# Designing a minibinder against ribosomal protein uL24

The target is uL24, a protein of the large ribosomal subunit, from an Omnitrophica bacterium.

Target sequence, possibly a single domain: MLRIRKNDQVMVMAGKNKGKTGKIVRVLPKAGKAVVENINVMKKAVKKSDTYPQGGYVELEKPLSLSNLMLVDKKLNQPTRFTVKVLEDGGKIRIAKKSGETL

The site combines nonpolar side chains, including target M42, V58 and L60 on strands, with the positive charges of target K30, K33 and K62. It also takes in a loop carrying target T51, Y52, P53 and Q54.

Our starting binder, a helical protein of 87 residues: GPMEDYMDEVLEMYEDEFENMREQLREAGKDPAVVDEYVEILREAGRVDSPEEMRAAFEERANEKYRDALKPFLEILLEEHEDELNQ

Modelled complex:
């Protein structure tokens, strides 16, 4: 089980995007990175051409290092560490340390 | 290797843009399957060891007609390749 997963709300803890929050839209586990919605965005216009007759607009959230991301506790609206709790059926949940909320 | 897998993951993030190219080609009465060749040009460029080699590989395979449409994607691959090498 990955510690940070798709759809997690995270905050960027370092770099030029420090303090921004957003939802994980993709995890790149081999690289140890994740893409966060609307954070670290690159935008480029593509000219009209035979290949792209009307042109377009490339917009991409560039990946960020997982080591710079922390889960956000929705109840406290703060970055949080967490513990993993194993349920009676063998399932696992993540518990925010301050609020006790399931993440 | 790991760099190749990473660059493939980066290219997968552009699938919506590639599909938009295909749709525009269909609307213009052109063969949308040519976009598969464009994706392969970018993929092969992403597998080399340095930014200079990536640009050279791209320019060797991408003719003048394709370059403007594909250049923004190459720029992104160059940035991700440099970031990955720097950790």
């Amino acid at each position: 089980m990955l510690r940070i997963r798709k759809n997690d709300q995270v905050m960027v803890m370092a770099g030029k995007n420090k303090g921004k929050t957003g939802k994980i839209v993709r995890v790149l586990p081999k690289a140890g990175k994740a893409v966060v919605e609307n954070i670290n965005v690159m935008k480029k216009a593509v000219k009209k051409s035979d290949t792209y007759p009307q042109g377009g607009y490339v917009e991409l959230e560039k990946p960020l290092s997982l080591s710079n991301l922390m889960l956000v506790d929705k109840k406290l609206n703060q970055p949080t560490r967490f513990t993993v709790k194993v349920l009676e059926d063998g399932g696992k949940i993540r518990i925010a340390k301050k609020s006790g909320e399931t993440l | 290797g790991p760099m190749e897998d990473y660059m493939d993951e980066v290219l997968e993030m552009y699938e919506d843009e590639f599909e938009n190219m295909r749709e525009q080609l269909r609307e213009a009465g052109k063969d949308p399957a040519v976009v598969d060749e464009y994706v392969e040009i970018l993929r092969e460029a992403g597998r080399v060891d340095s930014p200079e080699e990536m640009r050279a590989a791209f320019e060797e395979r991408a003719n003048e007609k394709y370059r403007d449409a594909l250049k923004p994607f190459l720029e992104i691959l160059l940035e991700e390749h440099e970031d990955e090498l720097n950790q």

Nothing here is measured in a laboratory: both the structures and the outcomes are computed. Each round mutates the best design so far, initially the starting binder, and is judged against it. Target residues are always labelled as such; all others belong to the binder.

## Round 1

What happens with E9->D in helix 1 and E79->M in helix 4?

Prediction: The pair is inferior by the score. One mutation shortens an acidic side chain and the other removes a charge. The model cannot place either design reliably on the target, so contacts offer no explanation.

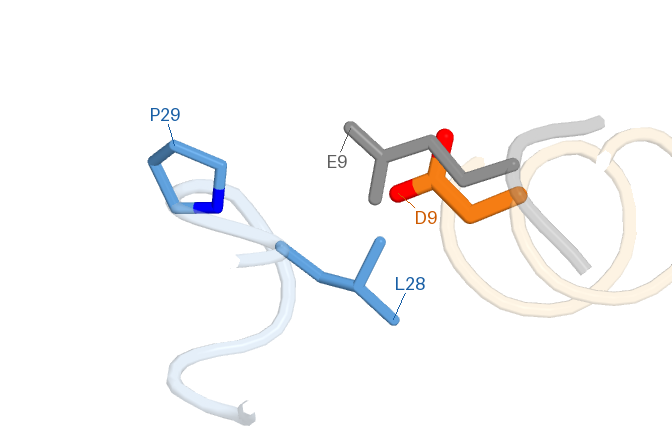
E9->D near target L28 and P29, with the old side chain gray, the new one orange and target residues blue. In every panel, a dashed line is a polar contact in that particular model; the description keeps to bonds found in a majority of the models.

## Round 2

How does Y66->V, in a binder loop, fare?

Prediction: It is expected to impair binding. A large aromatic side chain becomes a small branched one, but with no dependable pose before or after, we cannot say what the target loses.

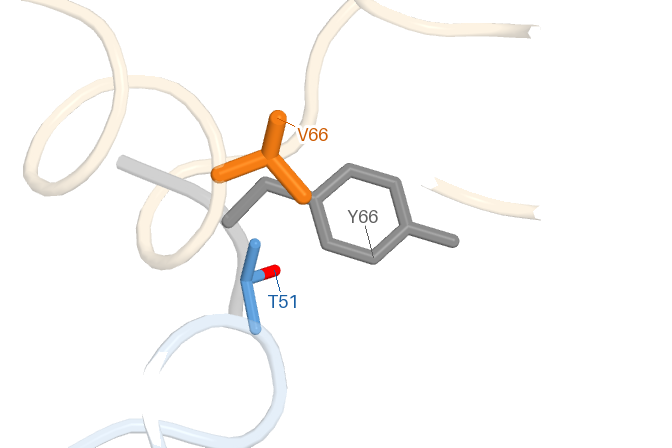
Y66->V beside target T51.

## Round 3

What about D5->W in a loop, together with E79->K in helix 4?

Prediction: The variant is less likely to bind, by the model. Removing two acids and adding a lysine may suit a lysine-rich site poorly, though the binder's placement remains uncertain. We keep the starting design.

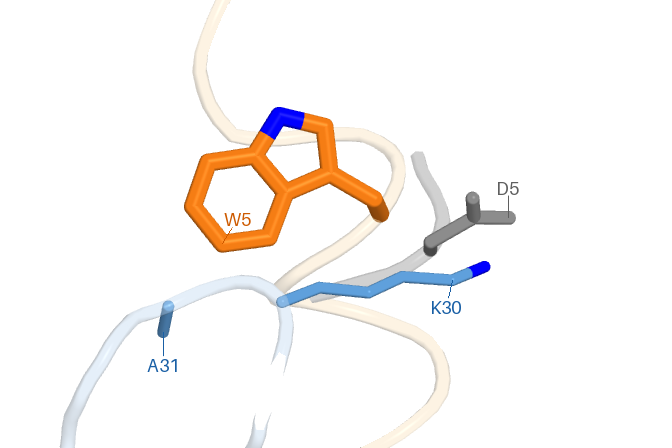
D5->W with target K30 and A31.

## Round 4

What do you expect from E4->A in a loop and E80->M in helix 4?

Prediction: The modelled interface improves, and this becomes the best design so far. The binder now has a credible pose, in which M80 rests against target K33 and P63 while A4 makes no lasting contact. Methionine plausibly suits the proline ring and the hydrocarbon stem of lysine, but the mutations come together, so neither earns the credit alone.

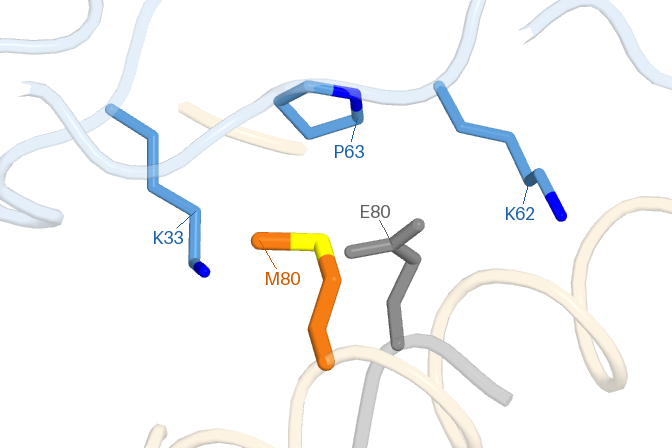
E80->M among target K33, K62 and P63.

## Round 5

Suppose we make L25->F in helix 1 and E84->L in helix 4. What follows?

Prediction: The pair is tolerated, with about the same score, and is not kept. L25 lies against target T51 and P53, whereas F25 retains only the threonine. E84 grazes target A31 and K33, and L84 only the alanine. A new salt bridge from E12 to target R26 may offset these losses.

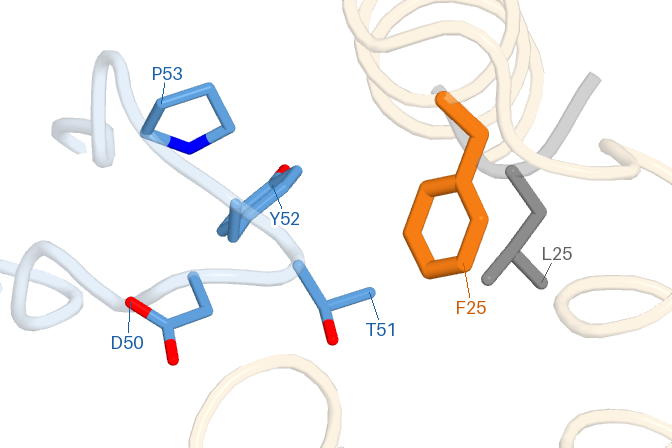
L25->F beside target D50, T51, Y52 and P53.

## Round 6

How does the design respond to E9->T and E17->A in helix 1, plus F73->L in helix 4?

Prediction: The combination is severely damaging in the model, which can no longer settle on a pose. Beforehand, E9 lies along target L28, P29 and K30 and hydrogen-bonds to the backbone of target K30 and A31. E17 and F73 both meet target L60. All three replacements are smaller and may fall short of those partners, but we cannot divide the blame.

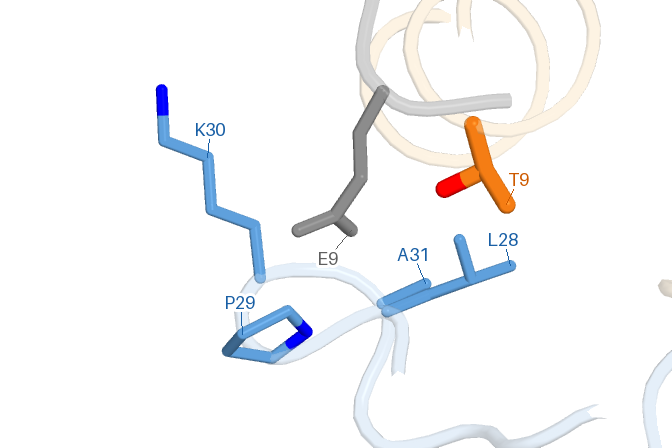
E9->T, with the variant overlaid on the earlier pose, near target L28, P29, K30 and A31.

## Round 7

What does N20->K do on its own in helix 1?

Prediction: The score is essentially unchanged, and the best design so far stands. Asparagine and lysine each only brush target Y52, so the added length and charge appear to find little use here.

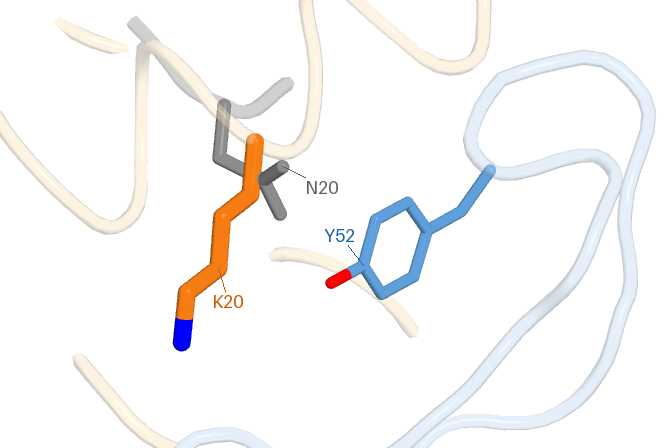
N20->K near target Y52.

## Round 8

Where do A69->V and K71->A, both in helix 4, take us?

Prediction: Together they are expected to improve binding, and both carry forward. A69 only skims target T51 and Y52, while the larger V69 settles against that tyrosine, a reasonable partner for a nonpolar group. Position 71 has no stable contact either way, although shedding a positive charge could help near this basic target. Elsewhere, Y14 gains a hydrogen bond to the backbone of target E61, and E75 meets target M42.

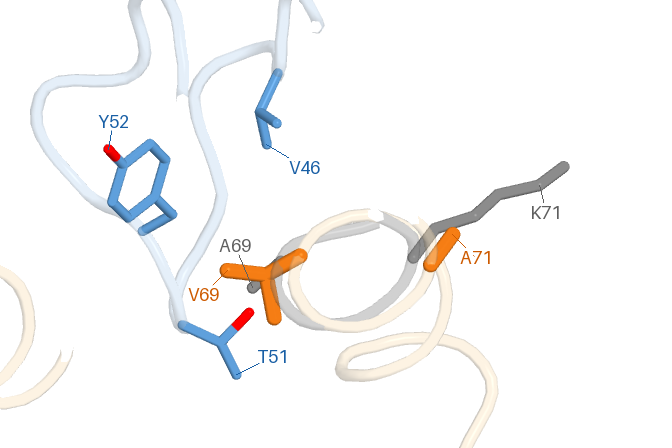
A69->V and K71->A with target V46, T51 and Y52.

## Round 9

What comes of E17->I in helix 1 and M80->D in helix 4?

Prediction: The variant is far less likely to bind, by the model, and its placement becomes unreliable. E17 hydrogen-bonds to target Y52 and touches target L60; an isoleucine side chain cannot make that bond. Aspartate puts a short, charged group where M80 covers target K33 and P63. Either change could explain the decline.

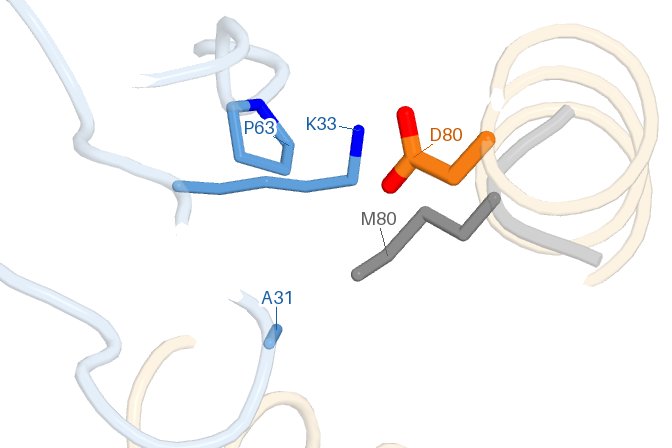
M80->D, with the variant overlaid on the earlier pose, near target A31, K33 and P63.

## Round 10

What would you predict for Y38->M in helix 2?

Prediction: It is superior by the score and joins the best design so far. Y38 leans on target T51 and hydrogen-bonds to its backbone, yet M38 holds no steady contact. Meanwhile, E17 and F73 both gain packing against target V58. Perhaps releasing one hold on the loop lets the binder sit better on the strand.

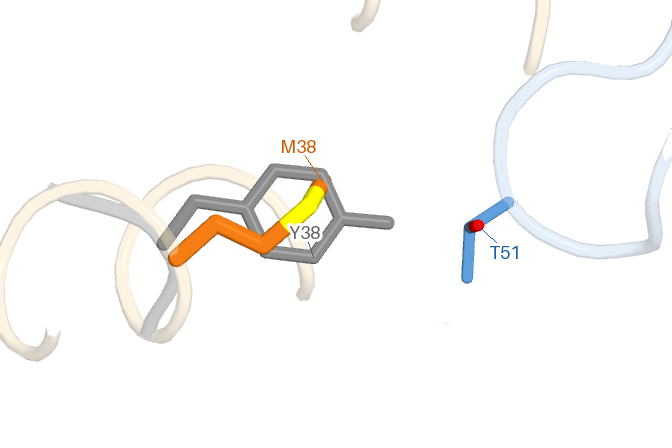
Y38->M beside target T51.

## Round 11

How do Y14->F and N20->K in helix 1 fare alongside A45->L in helix 2?

Prediction: The trio is computed to be advantageous, and all three are kept. F14 preserves the ring's contact with target L60 but, lacking a hydroxyl, loses the bond to the backbone of target E61. Where N20 grazes target Y52, K20 now bonds to the backbone of target Y57. Position 45 has no lasting contact before or after.

M13 also loses target L28, while E17 loses its bond and V69 its packing with target Y52. These mixed changes give no clear cause, and N20->K alone is neutral in round 7.

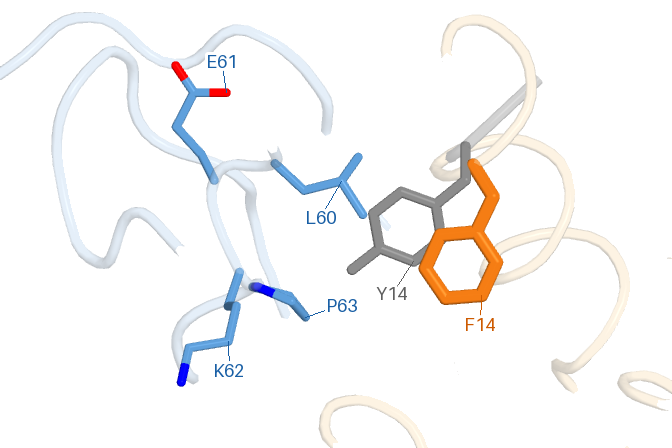
Y14->F near target L60, E61, K62 and P63.

## Round 12

What if helix 1 takes V10->Y, F14->L and A28->K?

Prediction: The modelled interface deteriorates sharply. V10 hardly reaches target L28, whereas Y10 presses on target V35 and P63 and bonds to the backbone of target E61. Positions 14 and 28 keep their respective partners, target L60 and P53. However, Y6 and E9 lose their hold on target K30, as D5 moves against it and Y6 shifts to target L28 and P63. The bulky new tyrosine may be gaining its contacts by displacing this end of the binder.

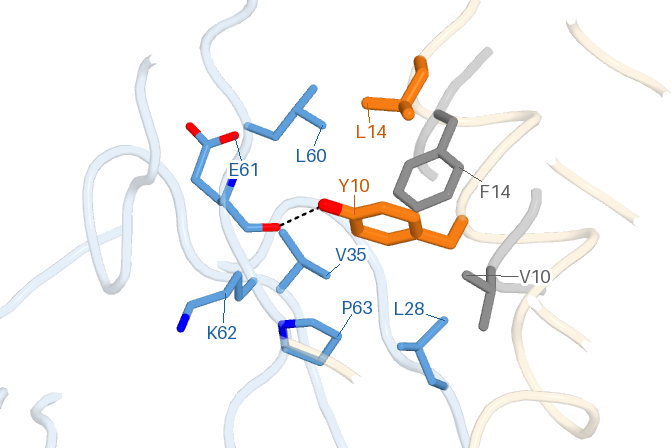
V10->Y and F14->L with target L28, V35, L60, E61 and P63.

## Round 13

What is the effect of E12->S in helix 1 with F73->L in helix 4?

Prediction: This pair is expected to impair binding greatly. S12 hydrogen-bonds to target R26, which E12 only brushes. But F73 covers target V58 and L60, and L73 scarcely reaches the valine. P72 shifts from target M42 and K44 to target V46, and K20 loses its backbone bond. Leucine may be too small to replace the ring, although that mutation is not isolated here.

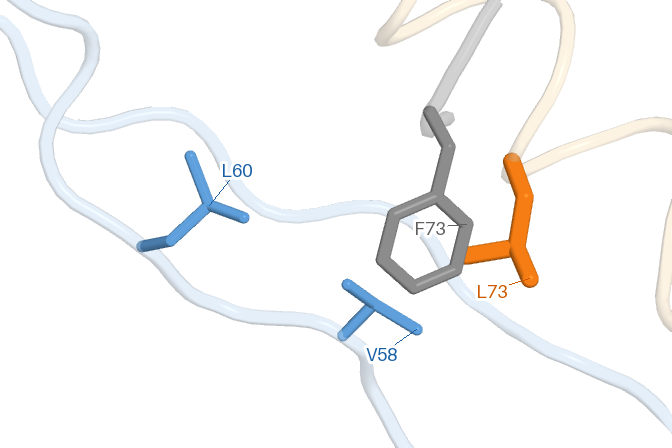
F73->L beside target V58 and L60.

## Round 14

How about Q24->F and E27->I in helix 1, with P72->A in helix 4?

Prediction: The result is far inferior by the score. Q24 lies against target Y52 and Q54 and hydrogen-bonds to the backbone of target Q54 and G55, while E27 also bonds to target Q54. F24 offers only packing, against target P53 and Q54, and I27 loses contact. A72 makes glancing contacts where P72 sits against target M42, K44 and V58. The target loop probably needs polar partners, though losing the proline may matter too.

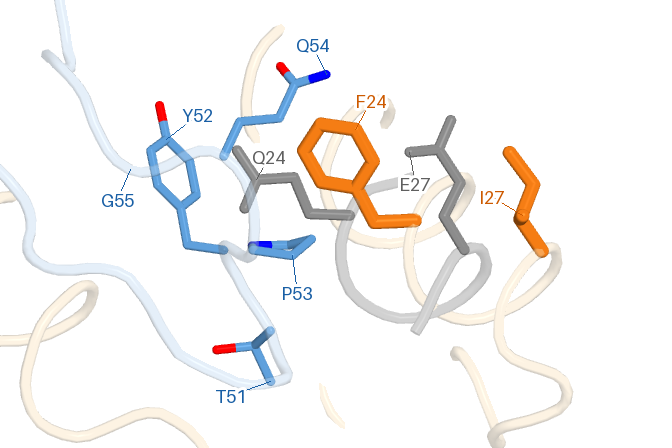
Q24->F and E27->I along target T51, Y52, P53, Q54 and G55.

## Round 15

What follows from V34->T in helix 2, with A71->K and F73->H in helix 4?

Prediction: Binding becomes less likely, by the model. Positions 34 and 71 have no stable target contact in either design. H73 gives up the packing on target V58 and L60, merely grazing the former, and binder K30 loses its salt bridge to target D50. A more polar ring plausibly suits this greasy patch less well, and restoring the charge at 71 could also contribute.

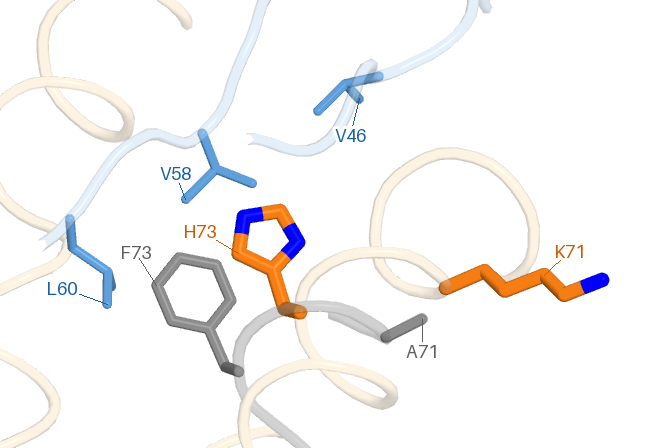
F73->H and A71->K with target V46, V58 and L60.

## Round 16

What do E44->A in helix 2 and N63->G in a loop bring?

Prediction: They are tolerated, scoring about the same, and are not carried forward. Neither position engages the target before or after, which may be why. M38 gains contact with target T51, and V69 with target V46 and Y52, without evident benefit.

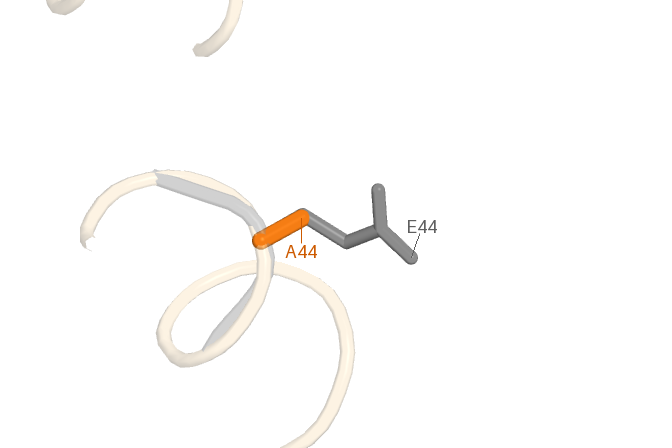
E44->A, with no target residue close enough to draw.

## Round 17

How does helix 4 take E75->I and E79->L?

Prediction: The modelled interface deteriorates greatly. E75 has no steady contact at this stage, and I75 just brushes target K44. E79 lies against target K62 and forms a salt bridge with it, which uncharged L79 cannot do; it only skims target M42. Farther away, Y6 and E9 lose contacts with target K30, suggesting that the binder shifts, perhaps for want of that charge pair.

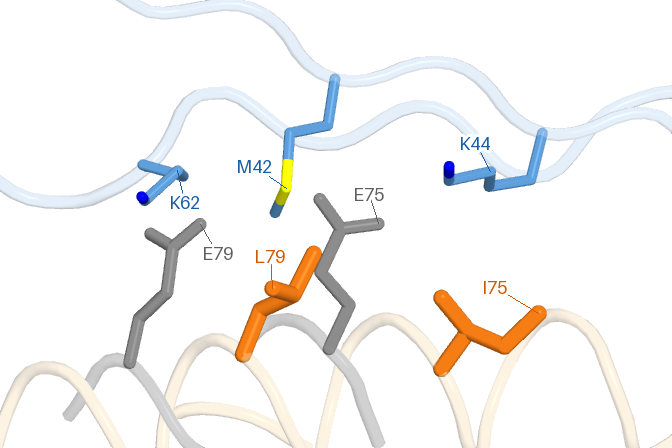
E79->L and E75->I near target M42, K44 and K62.

## The overall best design

The design from round 11 is the best, far superior to the start by the score and with a confidently predicted interface. It carries E4->A, Y14->F, N20->K, Y38->M, A45->L, A69->V, K71->A and E80->M.

Final sequence: GPMADYMDEVLEMFEDEFEKMREQLREAGKDPAVVDEMVEILRELGRVDSPEEMRAAFEERANEKYRDVLAPFLEILLEMHEDELNQ

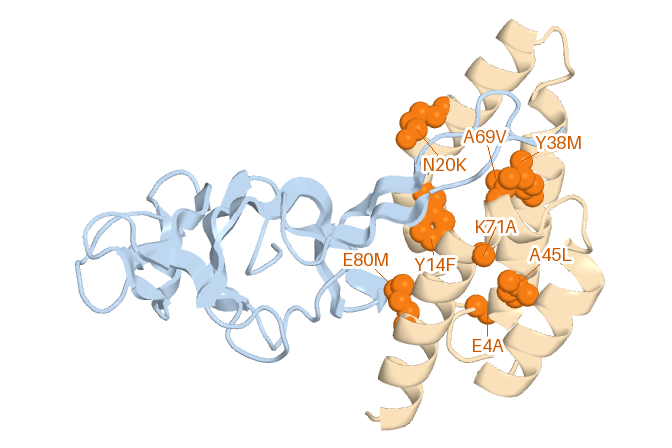
The final complex, with the target pale blue, the binder pale orange and side chains that differ from the start as orange spheres.

## What does this target want from a binder?

The predictions favor a nonpolar centre. F14, P72, F73 and I76 cover the patch formed by target M42, V58 and L60, while M13 and M80 meet target P63. Phenylalanine appears preferred at 73, since every variant replacing it fares worse, though always alongside other mutations.

Around that centre, they favor polar side chains with enough reach. E9 bonds to the backbone of target K30 and A31, E17 to that of target E59, and Q24 and E27 to the loop at target Q54. E79 and D83 pair with target K62 and K33 respectively, and binder K30 pairs with target D50.

They argue against shortening these polar groups or making them nonpolar, placing an acid at 80, and possibly adding bulk at 10. Most of this is inferred from combined mutations. A new contact alone is a poor guide, because the modelled interface can deteriorate when one residue gains partners and improve when another lets go.